# Shaping an antibody against a plasmid stabilization protein

The target is a plasmid stabilization protein from the Parcubacteria group: MRIFFDNKFIKDFKKLPRETHEDTDRLLALVKEDPFHSLLHTKKLGGPLAGLYSFRVKEYRVLFRIEKPDTVFLIEIGNRKDIYKK

The starting antibody Fv has heavy (HC) and light (LC) chains, each numbered sequentially: VH: QVQLVQSGAEVKKPGASVKVSCKASGYTFDDHNINWVRQAPGQGLEWMGWIHPLFRYTNYAQKVQGRVTMTADTSTSTAYMDLRSLRSDDTAVYYCARLPGYNDDPDEIQKAVWGQGTTVTVSS VL: DIVMTQTPLSLSVTPGQPASISCKSSQSLKFSDGKTALYWYLQKPGQPPQLLIYEVSNRASGVPDRFSGSGSGTDFTLKISRVEAEDVGIYYCMQTRGIHYTFGQGTKVEIK

Predicted structure:
């Protein structure tokens, strides 16, 4: 899989603790192999977020979409308490 | 002013390696891919790969996979392309470029620029 | 990889006359949101390439309106309504839809 980093994802990521940066790097290696890798705990989202997915990084969640056949777009990252709000 | 400035010309023997530098200014280096594109004498443009400087995430063209390493130093806003096991058909001008991004608006498109090029000559 | 095929490979044009360059991709360049990752570059003699057209039909800043791009899916065209001396160089189409980026072979435009 190819990974694209949206501008919002980059901006949000830069605000996160350094520890989260290292964890995200490890998880990106899994996403490159398979965005549905069991260690990611990927969820399909519904309602206003239909068509998107999320995976976990500690208390944070990464929102992404899949562009078939070979591309993952990372849209944003944020605390699980806030990331699903409109 | 957005600018990519590359290191000077190189002359190498077959089997050697070359490392070309690309220093960025006038934009946030971390946020955008640096692409490497080469052009053999009298030939067309050939994309070699890109690196995302913040994530150090790389994507290489199949033809150079295994021989190329792209790196970035965010503290100096400098990208590097290291090509190993050089052959005579690696003789080319090597460009670094910030190419248009998927989500770029018109203001970001204006910052899509190329370096001046670095001539690498591989001869016995 | 997505193959980009340009025609013609060389074009000799009388000043003030139109020119047209075709670019065909081996696969659709369209994303699911409708964006099409097709770009046109001009490489003037002795210079790096410069962006002319992004996303099929949008002129980059400072590009004259005599340049226009069109097309869809796999079939694209760059038109120069009235060729001027400063338009001499090699024109490339490029795609970024695929995992590996690719260029067309280039079209050399010369003045008669």
């Amino acid at each position: 899989m190819r990974i694209f980093f949206d501008n919002k994802f980059i901006k949000d990521f830069k605000k996160l603790p350094r520890e989260t940066h290292e964890d995200t790097d490890r998880l990106l290696a899994l996403v490159k192999e398979d965005p549905f890798h069991s260690l990611l705990h990927t969820k399909k989202l519904g309602g206003p977020l239909a068509g998107l997915y999320s995976f976990r990084v500690k208390e944070y969640r990464v929102l992404f979409r899949i562009e078939k056949p070979d591309t993952v777009f990372l849209i944003e990252i944020g605390n699980r308490k806030d990331i699903y709000k409109k | 002013q957005v600018q990519l400035v590359q290191s000077g010309a190189e002359v190498k023997k077959p089997g050697a390696s070359v490392k070309v530098s690309c220093k960025a200014s006038g934009y946030t280096f971390d946020d955008h891919n640096i692409n490497w594109v080469r052009q053999a004498p009298g030939q067309g443009l050939e994309w070699m790969g890109w690196i995302h400087p913040l994530f150090r995430y790389t994507n290489y063209a199949q033809k150079v996979q295994g021989r190329v390493t792209m790196t970035a130093d965010t503290s100096t806003s400098t990208a590097y392309m290291d090509l190993r096991s050089l052959r005579s058909d690696d003789t080319a001008v090597y460009y670094c470029a910030r190419l248009p991004g998927y989500n770029d608006d018109p203001d970001e498109i204006q910052k899509a620029v190329w370096g001046q090029g670095t001539t690498v000559t591989v001869s016995s | 990889d997505i193959v980009m095929t340009q025609t013609p490979l060389s074009l000799s044009v009388t000043p003030g006359q139109p020119a047209s360059i075709s670019c065909k991709s081996s696969q659709s360049l369209k994303f699911s949101d409708g964006k099409t990752a097709l770009y046109w570059y001009l490489q003037k003699p002795g210079q790096p390439p410069q962006l002319l057209i992004y996303e099929v039909s949008n002129r980059a800043s400072g590009v004259p309106d005599r340049f226009s791009g069109s097309g869809s899916g796999t079939d694209f065209t760059l038109k120069i309504s009235r060729v001027e001396a400063e338009d001499v160089g090699i024109y490339y189409c490029m795609q970024t839809r695929g995992i590996h980026y690719t260029f067309g072979q280039g079209t050399k435009v010369e003045i008669k």

Every structure and binding outcome here is a computed prediction, untested by experiment.

## The HC hydrophobic patch and first LC loop

Let's talk about lysine in place of HC Tyr57. It badly hurts predicted binding. The tyrosine lies against target Ile3, Phe5 and Lys32 and hydrogen-bonds to the backbone of target Met1. The variant has no reliable pose, but a positive charge plausibly suits neither the greasy surface nor the nearby lysine. The starting design remains the reference, our best so far.

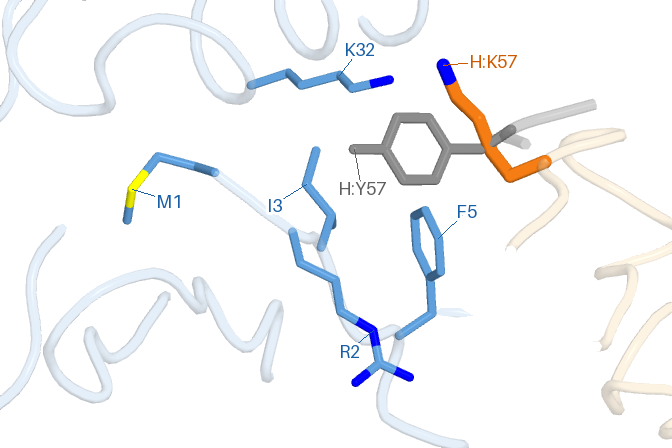
Lysine (orange, new) replaces HC Tyr57 (gray, old) near target Met1, Ile3, Phe5 and Lys32 (blue). In every panel, a dashed line is a polar contact in that particular model; only those that persist from model to model count as bonds in the text.

What methionine in place of LC Ser32 does, basically, is leave predicted binding about as it was. Serine hydrogen-bonds to target Glu67 through both backbone and side chain. Methionine keeps the backbone bond and swaps the other for packing, apparently an even trade. Serine stays.

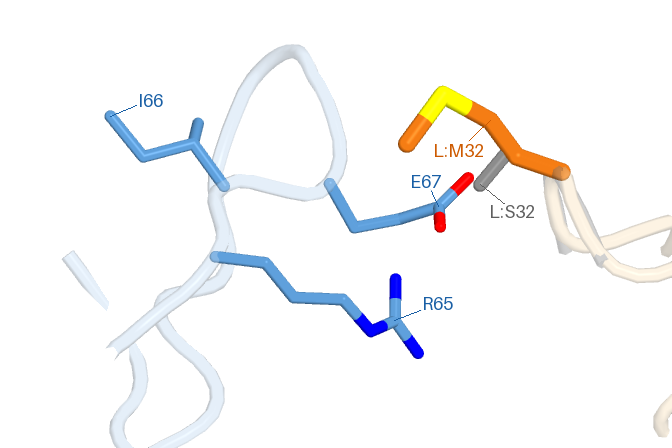
Methionine replaces LC Ser32 near target Arg65 and Glu67.

Carrying valine in place of HC His52 and histidine in place of LC Phe31, the binder is expected to attach far less firmly. Valine still meets target Phe5 and adds Ile10, while the new histidine keeps target Phe73 but leaves Glu67 to bond with Arg65. The pose shifts, and HC Trp50 loses target Arg2 as HC Tyr57 loses target Met1 and Lys32. That rearrangement may outweigh the gains, though neither change can be blamed alone.

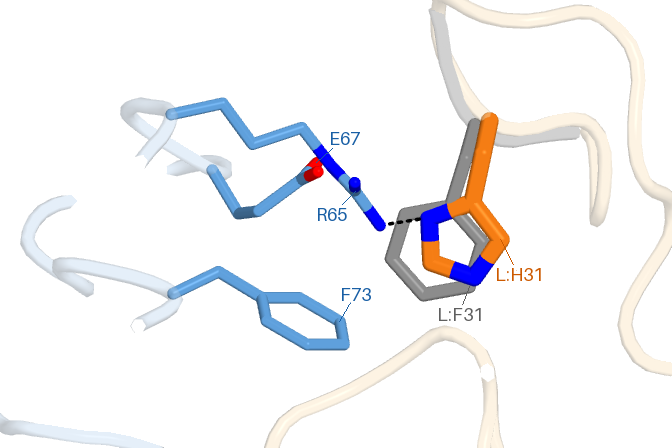
Histidine replaces LC Phe31 near target Arg65, Glu67 and Phe73, with the old binder overlaid on the new pose.

Relative to the reference, valine in place of LC Ser32 seems to leave modelled complex formation essentially unaffected. Like methionine, it rests against target Glu67 and preserves the backbone bond. The serine hydroxyl looks dispensable, but the reference stands.

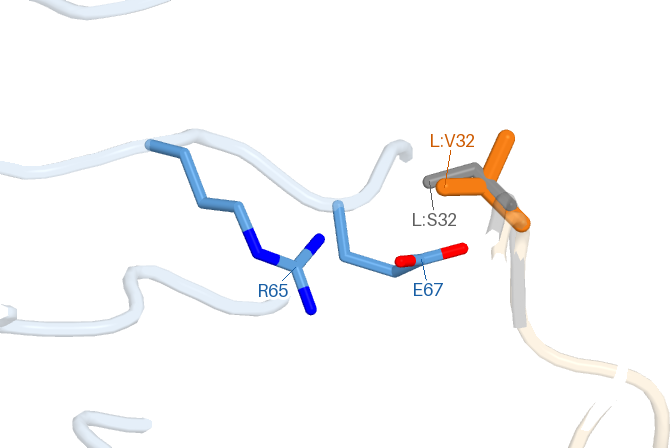
Valine replaces LC Ser32 beside target Arg65 and Glu67.

## Around the target's first strand

If lysines are introduced in place of LC Phe31 and LC Ile99, the predicted verdict is improvement. LC Lys31 only grazes target Glu67, giving up the ring's packing there and on Phe73. LC position 99 moves from target Arg2 to Asp70, gaining a backbone hydrogen bond, and HC Tyr102 picks up a bond to target Glu67. Positive charge probably suits this acidic stretch, although the lysines' separate effects are unresolved. Both enter the reference.

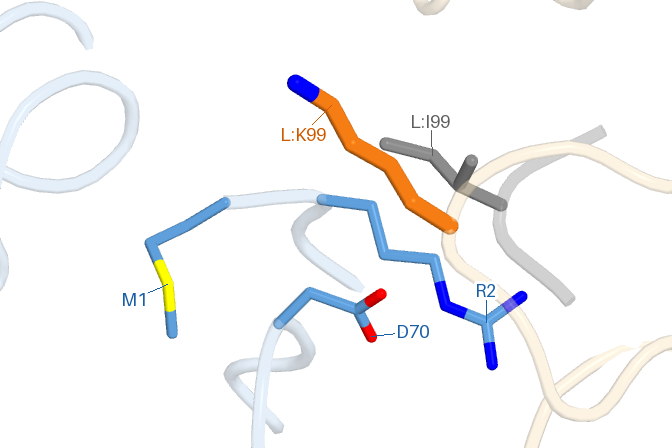
Lysine replaces LC Ile99 near target Arg2 and Asp70.

Basically, putting asparagines in place of HC Glu108 and LC Thr96 pushes predicted binding sharply downward. HC position 108 goes from no lasting contact to brushing target Asn7, and LC position 96 keeps its backbone bond to target Arg2. Those contacts hardly explain the drop. The damage may be indirect, since HC Trp50 and HC Tyr57 lose target Arg2 and HC Phe55 loses target Ile10.

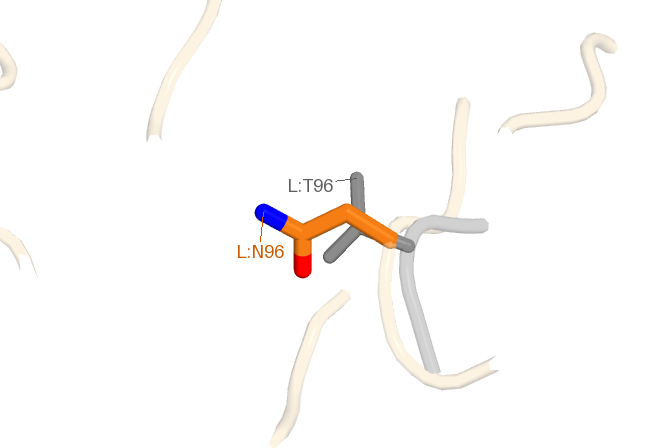
Asparagine replaces LC Thr96, with no target residue near enough to show.

Let's talk about isoleucine in place of LC Lys31 and lysine in place of LC Gly98. The pair greatly hurts predicted binding and yields no trustworthy pose. The glycine's backbone bonds to target Arg2, so a long, positive side chain might distort the loop or repel the arginine. The isoleucine, replacing a faint contact with target Glu67, could also contribute.

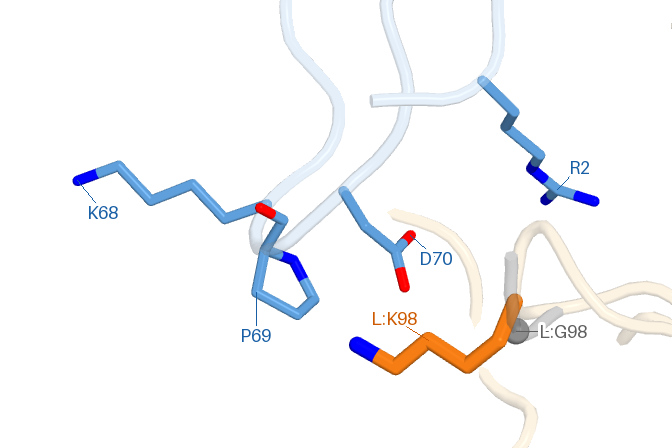
Lysine replaces LC Gly98 near target Arg2, Lys68 and Asp70, with the variant overlaid on the earlier pose.

What glutamate in place of HC Trp50 and valine in place of HC Tyr57 do, basically, is boost predicted binding. The tryptophan covers target Arg2 and Phe4, whereas glutamate only skims Arg2. Valine gives up the tyrosine's bonds to the target backbone but keeps target Ile3 and Phe5 and reaches Leu28. Nearby, HC Arg56 gains a salt bridge to target Asp25. Smaller side chains may let the loop settle more snugly, and both changes carry forward.

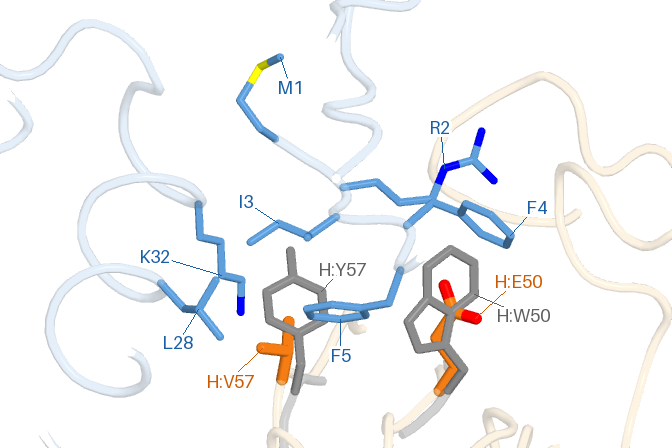
Valine replaces HC Tyr57 and glutamate replaces HC Trp50 near target Arg2, Ile3, Phe5 and Leu28.

## The aromatic cluster and the LC edge

Carrying leucine in place of HC His52 and tryptophan in place of HC Phe55, the binder is predicted to attach far less firmly. The histidine touches target Phe5, and the phenylalanine nestles among target Phe5, Phe9, Ile10, Phe13 and Leu28. Tryptophan may overfill that cluster, or the histidine may be hard to replace. Without a dependable pose, we cannot tell.

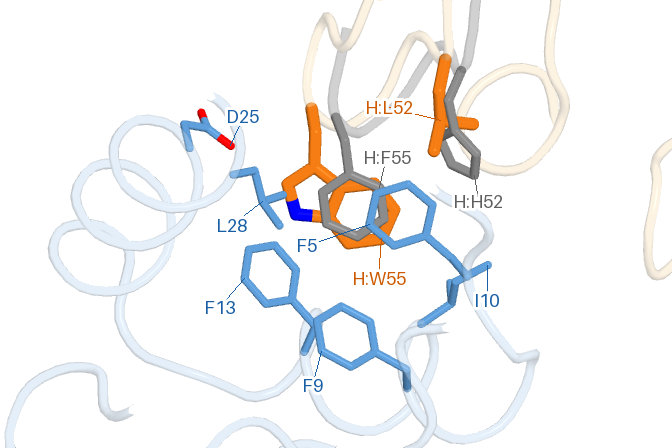
Tryptophan replaces HC Phe55 and leucine replaces HC His52 near target Phe5, Phe9, Phe13 and Leu28.

Relative to the reference, isoleucine in place of HC Val57 with tyrosine in place of LC Thr96 seems to disfavor the modelled complex. Tyrosine keeps the backbone bond to target Arg2 and adds packing against Arg2 and Phe4, but isoleucine loses target Ile3. HC Arg56 also lets go of target Asp25, and LC Lys99 loses its bond to target Asp70. The added bulk may nudge these neighbors out of position.

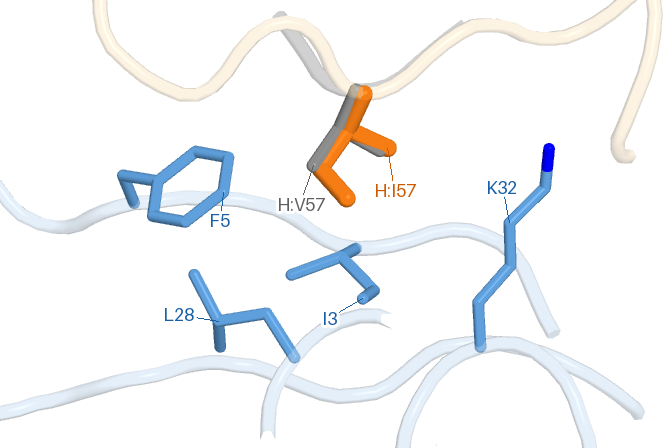
Isoleucine replaces HC Val57 near target Ile3, Phe5 and Leu28.

If tyrosine is introduced in place of LC Ser32 and glutamate in place of LC Arg97, the computed verdict is severe impairment. Tyrosine bonds to target Arg65 instead of Glu67. Glutamate pairs with target Lys68, but the arginine's salt bridge to target Glu67 and hydrogen bonds to Arg2 and Lys68 disappear. HC Tyr102 loses target Glu67 too, so stripping that acid of its polar partners is a likely cost.

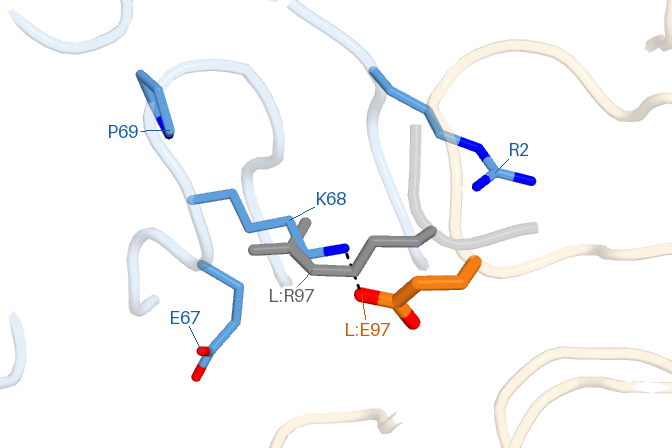
Glutamate replaces LC Arg97 near target Arg2, Glu67 and Lys68.

Basically, phenylalanine in place of LC Lys31 pushes predicted binding upward. Where lysine scarcely reaches target Glu67, the restored ring lies against target Phe4, Glu67 and Phe73. HC Tyr102 also switches its hydrogen bond from target Glu67 to Arg65. This lone change suggests that the aromatic surface prefers a ring, and that the earlier lysine pair owed its gain to LC Lys99. It becomes the reference.

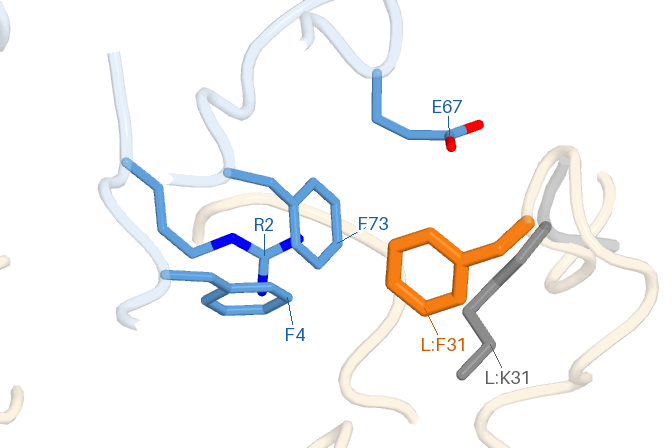
Phenylalanine replaces LC Lys31 near target Phe4, Glu67 and Phe73.

Let's talk about phenylalanine in place of HC His52 and tryptophan in place of LC Arg97. Together they hurt predicted binding. Phenylalanine keeps target Phe5 and adds Ile10, but HC Phe55 loses that same isoleucine. Tryptophan holds the backbone bond to target Arg2 and leans on Pro69, forfeiting the Glu67 salt bridge and Lys68 bond. New LC links to target Arg65 apparently cannot compensate.

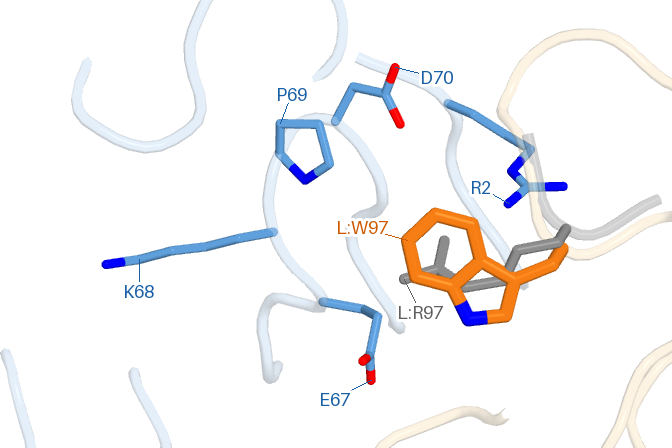
Tryptophan replaces LC Arg97 near target Arg2, Glu67, Lys68 and Pro69.

## The third HC loop and target Asp6

What arginine in place of HC Asn103 does, basically, is leave predicted binding roughly as it was. The asparagine hydrogen-bonds to target Asp6, while arginine finds no lasting partner despite its complementary charge. That bond seems to matter little, and the reference is unchanged.

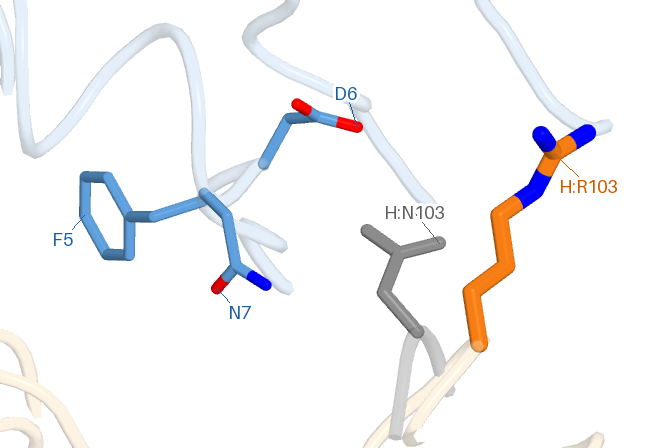
Arginine replaces HC Asn103 near target Phe5, Asp6 and Asn7.

Carrying glutamate in place of HC Asp31 and histidine in place of HC Asn103, the binder is expected to attach with about equal firmness. Glutamate preserves the salt bridge to target Lys14 and adds contact with Ile10. Histidine trades the bond to target Asp6 for one to the Phe5 backbone and rests against Asp6 and Phe73. HC Tyr102 loses its bond to target Arg65, perhaps offsetting these gains. Neither change is kept.

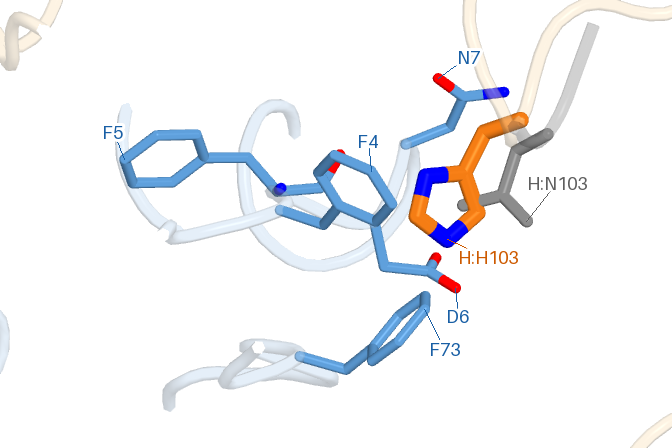
Histidine replaces HC Asn103 near target Phe5, Asp6 and Phe73.

Relative to the reference, leucine in place of HC Asn103 with asparagine in place of LC Arg97 seems to strongly disfavor the modelled complex. Leucine swaps the hydrogen bond for packing against target Asp6 and Phe73. The short asparagine loses the arginine's entire network with target Arg2, Glu67 and Lys68, and LC Lys99 loses its bond to target Asp70. Given the tolerance seen at HC position 103, the LC change is the likelier culprit.

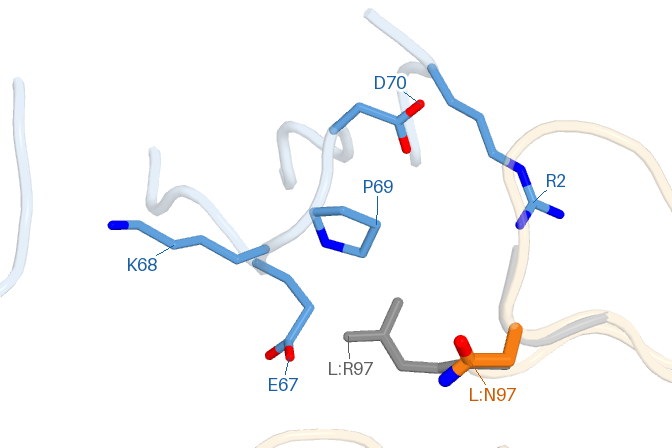
Asparagine replaces LC Arg97 near target Arg2, Glu67, Lys68 and Asp70.

If serine is introduced in place of HC Asn103 and proline in place of LC His100, the predicted verdict is major impairment. Serine keeps the bond to target Asp6 and adds a backbone bond to Asn7, while neither residue at LC position 100 steadily touches the target. These contacts don't explain the result. Proline might reshape its loop and disturb the wider fit, since HC Leu54, Phe55 and Val57 lose target Lys14, Ile10 and Leu28, respectively.

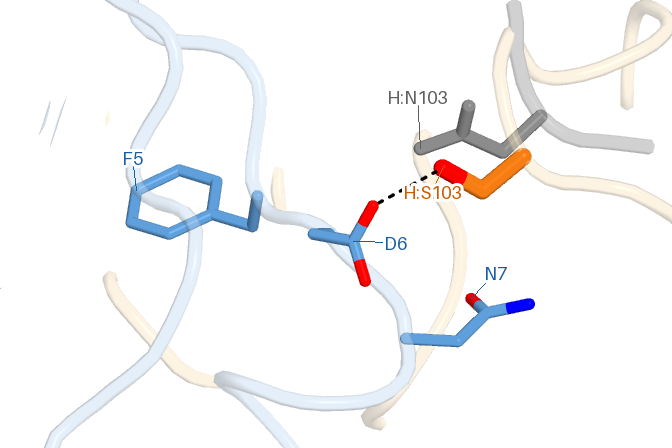
Serine replaces HC Asn103 near target Asp6 and Asn7.

## The whole interface

The best design carries HC Glu50, HC Val57 and LC Lys99, with LC Phe31 restored, and is predicted to bind far better than the start: VH: QVQLVQSGAEVKKPGASVKVSCKASGYTFDDHNINWVRQAPGQGLEWMGEIHPLFRVTNYAQKVQGRVTMTADTSTSTAYMDLRSLRSDDTAVYYCARLPGYNDDPDEIQKAVWGQGTTVTVSS VL: DIVMTQTPLSLSVTPGQPASISCKSSQSLKFSDGKTALYWYLQKPGQPPQLLIYEVSNRASGVPDRFSGSGSGTDFTLKISRVEAEDVGIYYCMQTRGKHYTFGQGTKVEIK

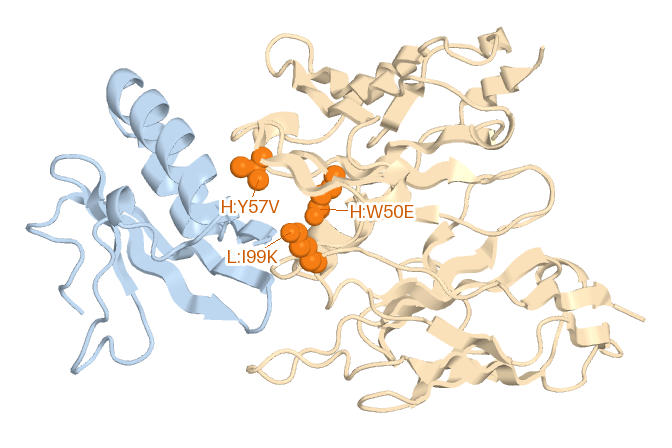
The final complex shows the target in pale blue, the binder in pale orange and side chains that differ from the start as orange spheres.

On the HC side, the predictions favor well-fitted hydrophobic residues: HC Phe55 in the target's aromatic cluster, flanked by HC His52, and compact HC Val57, in combination with HC Glu50. Salt bridges line the rim, from an acid at HC position 31 to target Lys14 and from HC Arg56 to target Asp25.

On the LC side, they favor LC Phe31 against target Phe4 and Phe73, LC Arg97 facing target Glu67, LC Lys99 beside target Asp70, and an LC backbone at positions 96 to 98 that bonds to target Arg2. LC position 32 and HC position 103 tolerate some variety.

The predictions argue against lysine at HC position 57. Paired changes also suggest, less certainly, avoiding extra bulk in the hydrophobic cluster, loss of LC Arg97, and replacements for LC Thr96, Gly98 or His100 that could reshape their loop.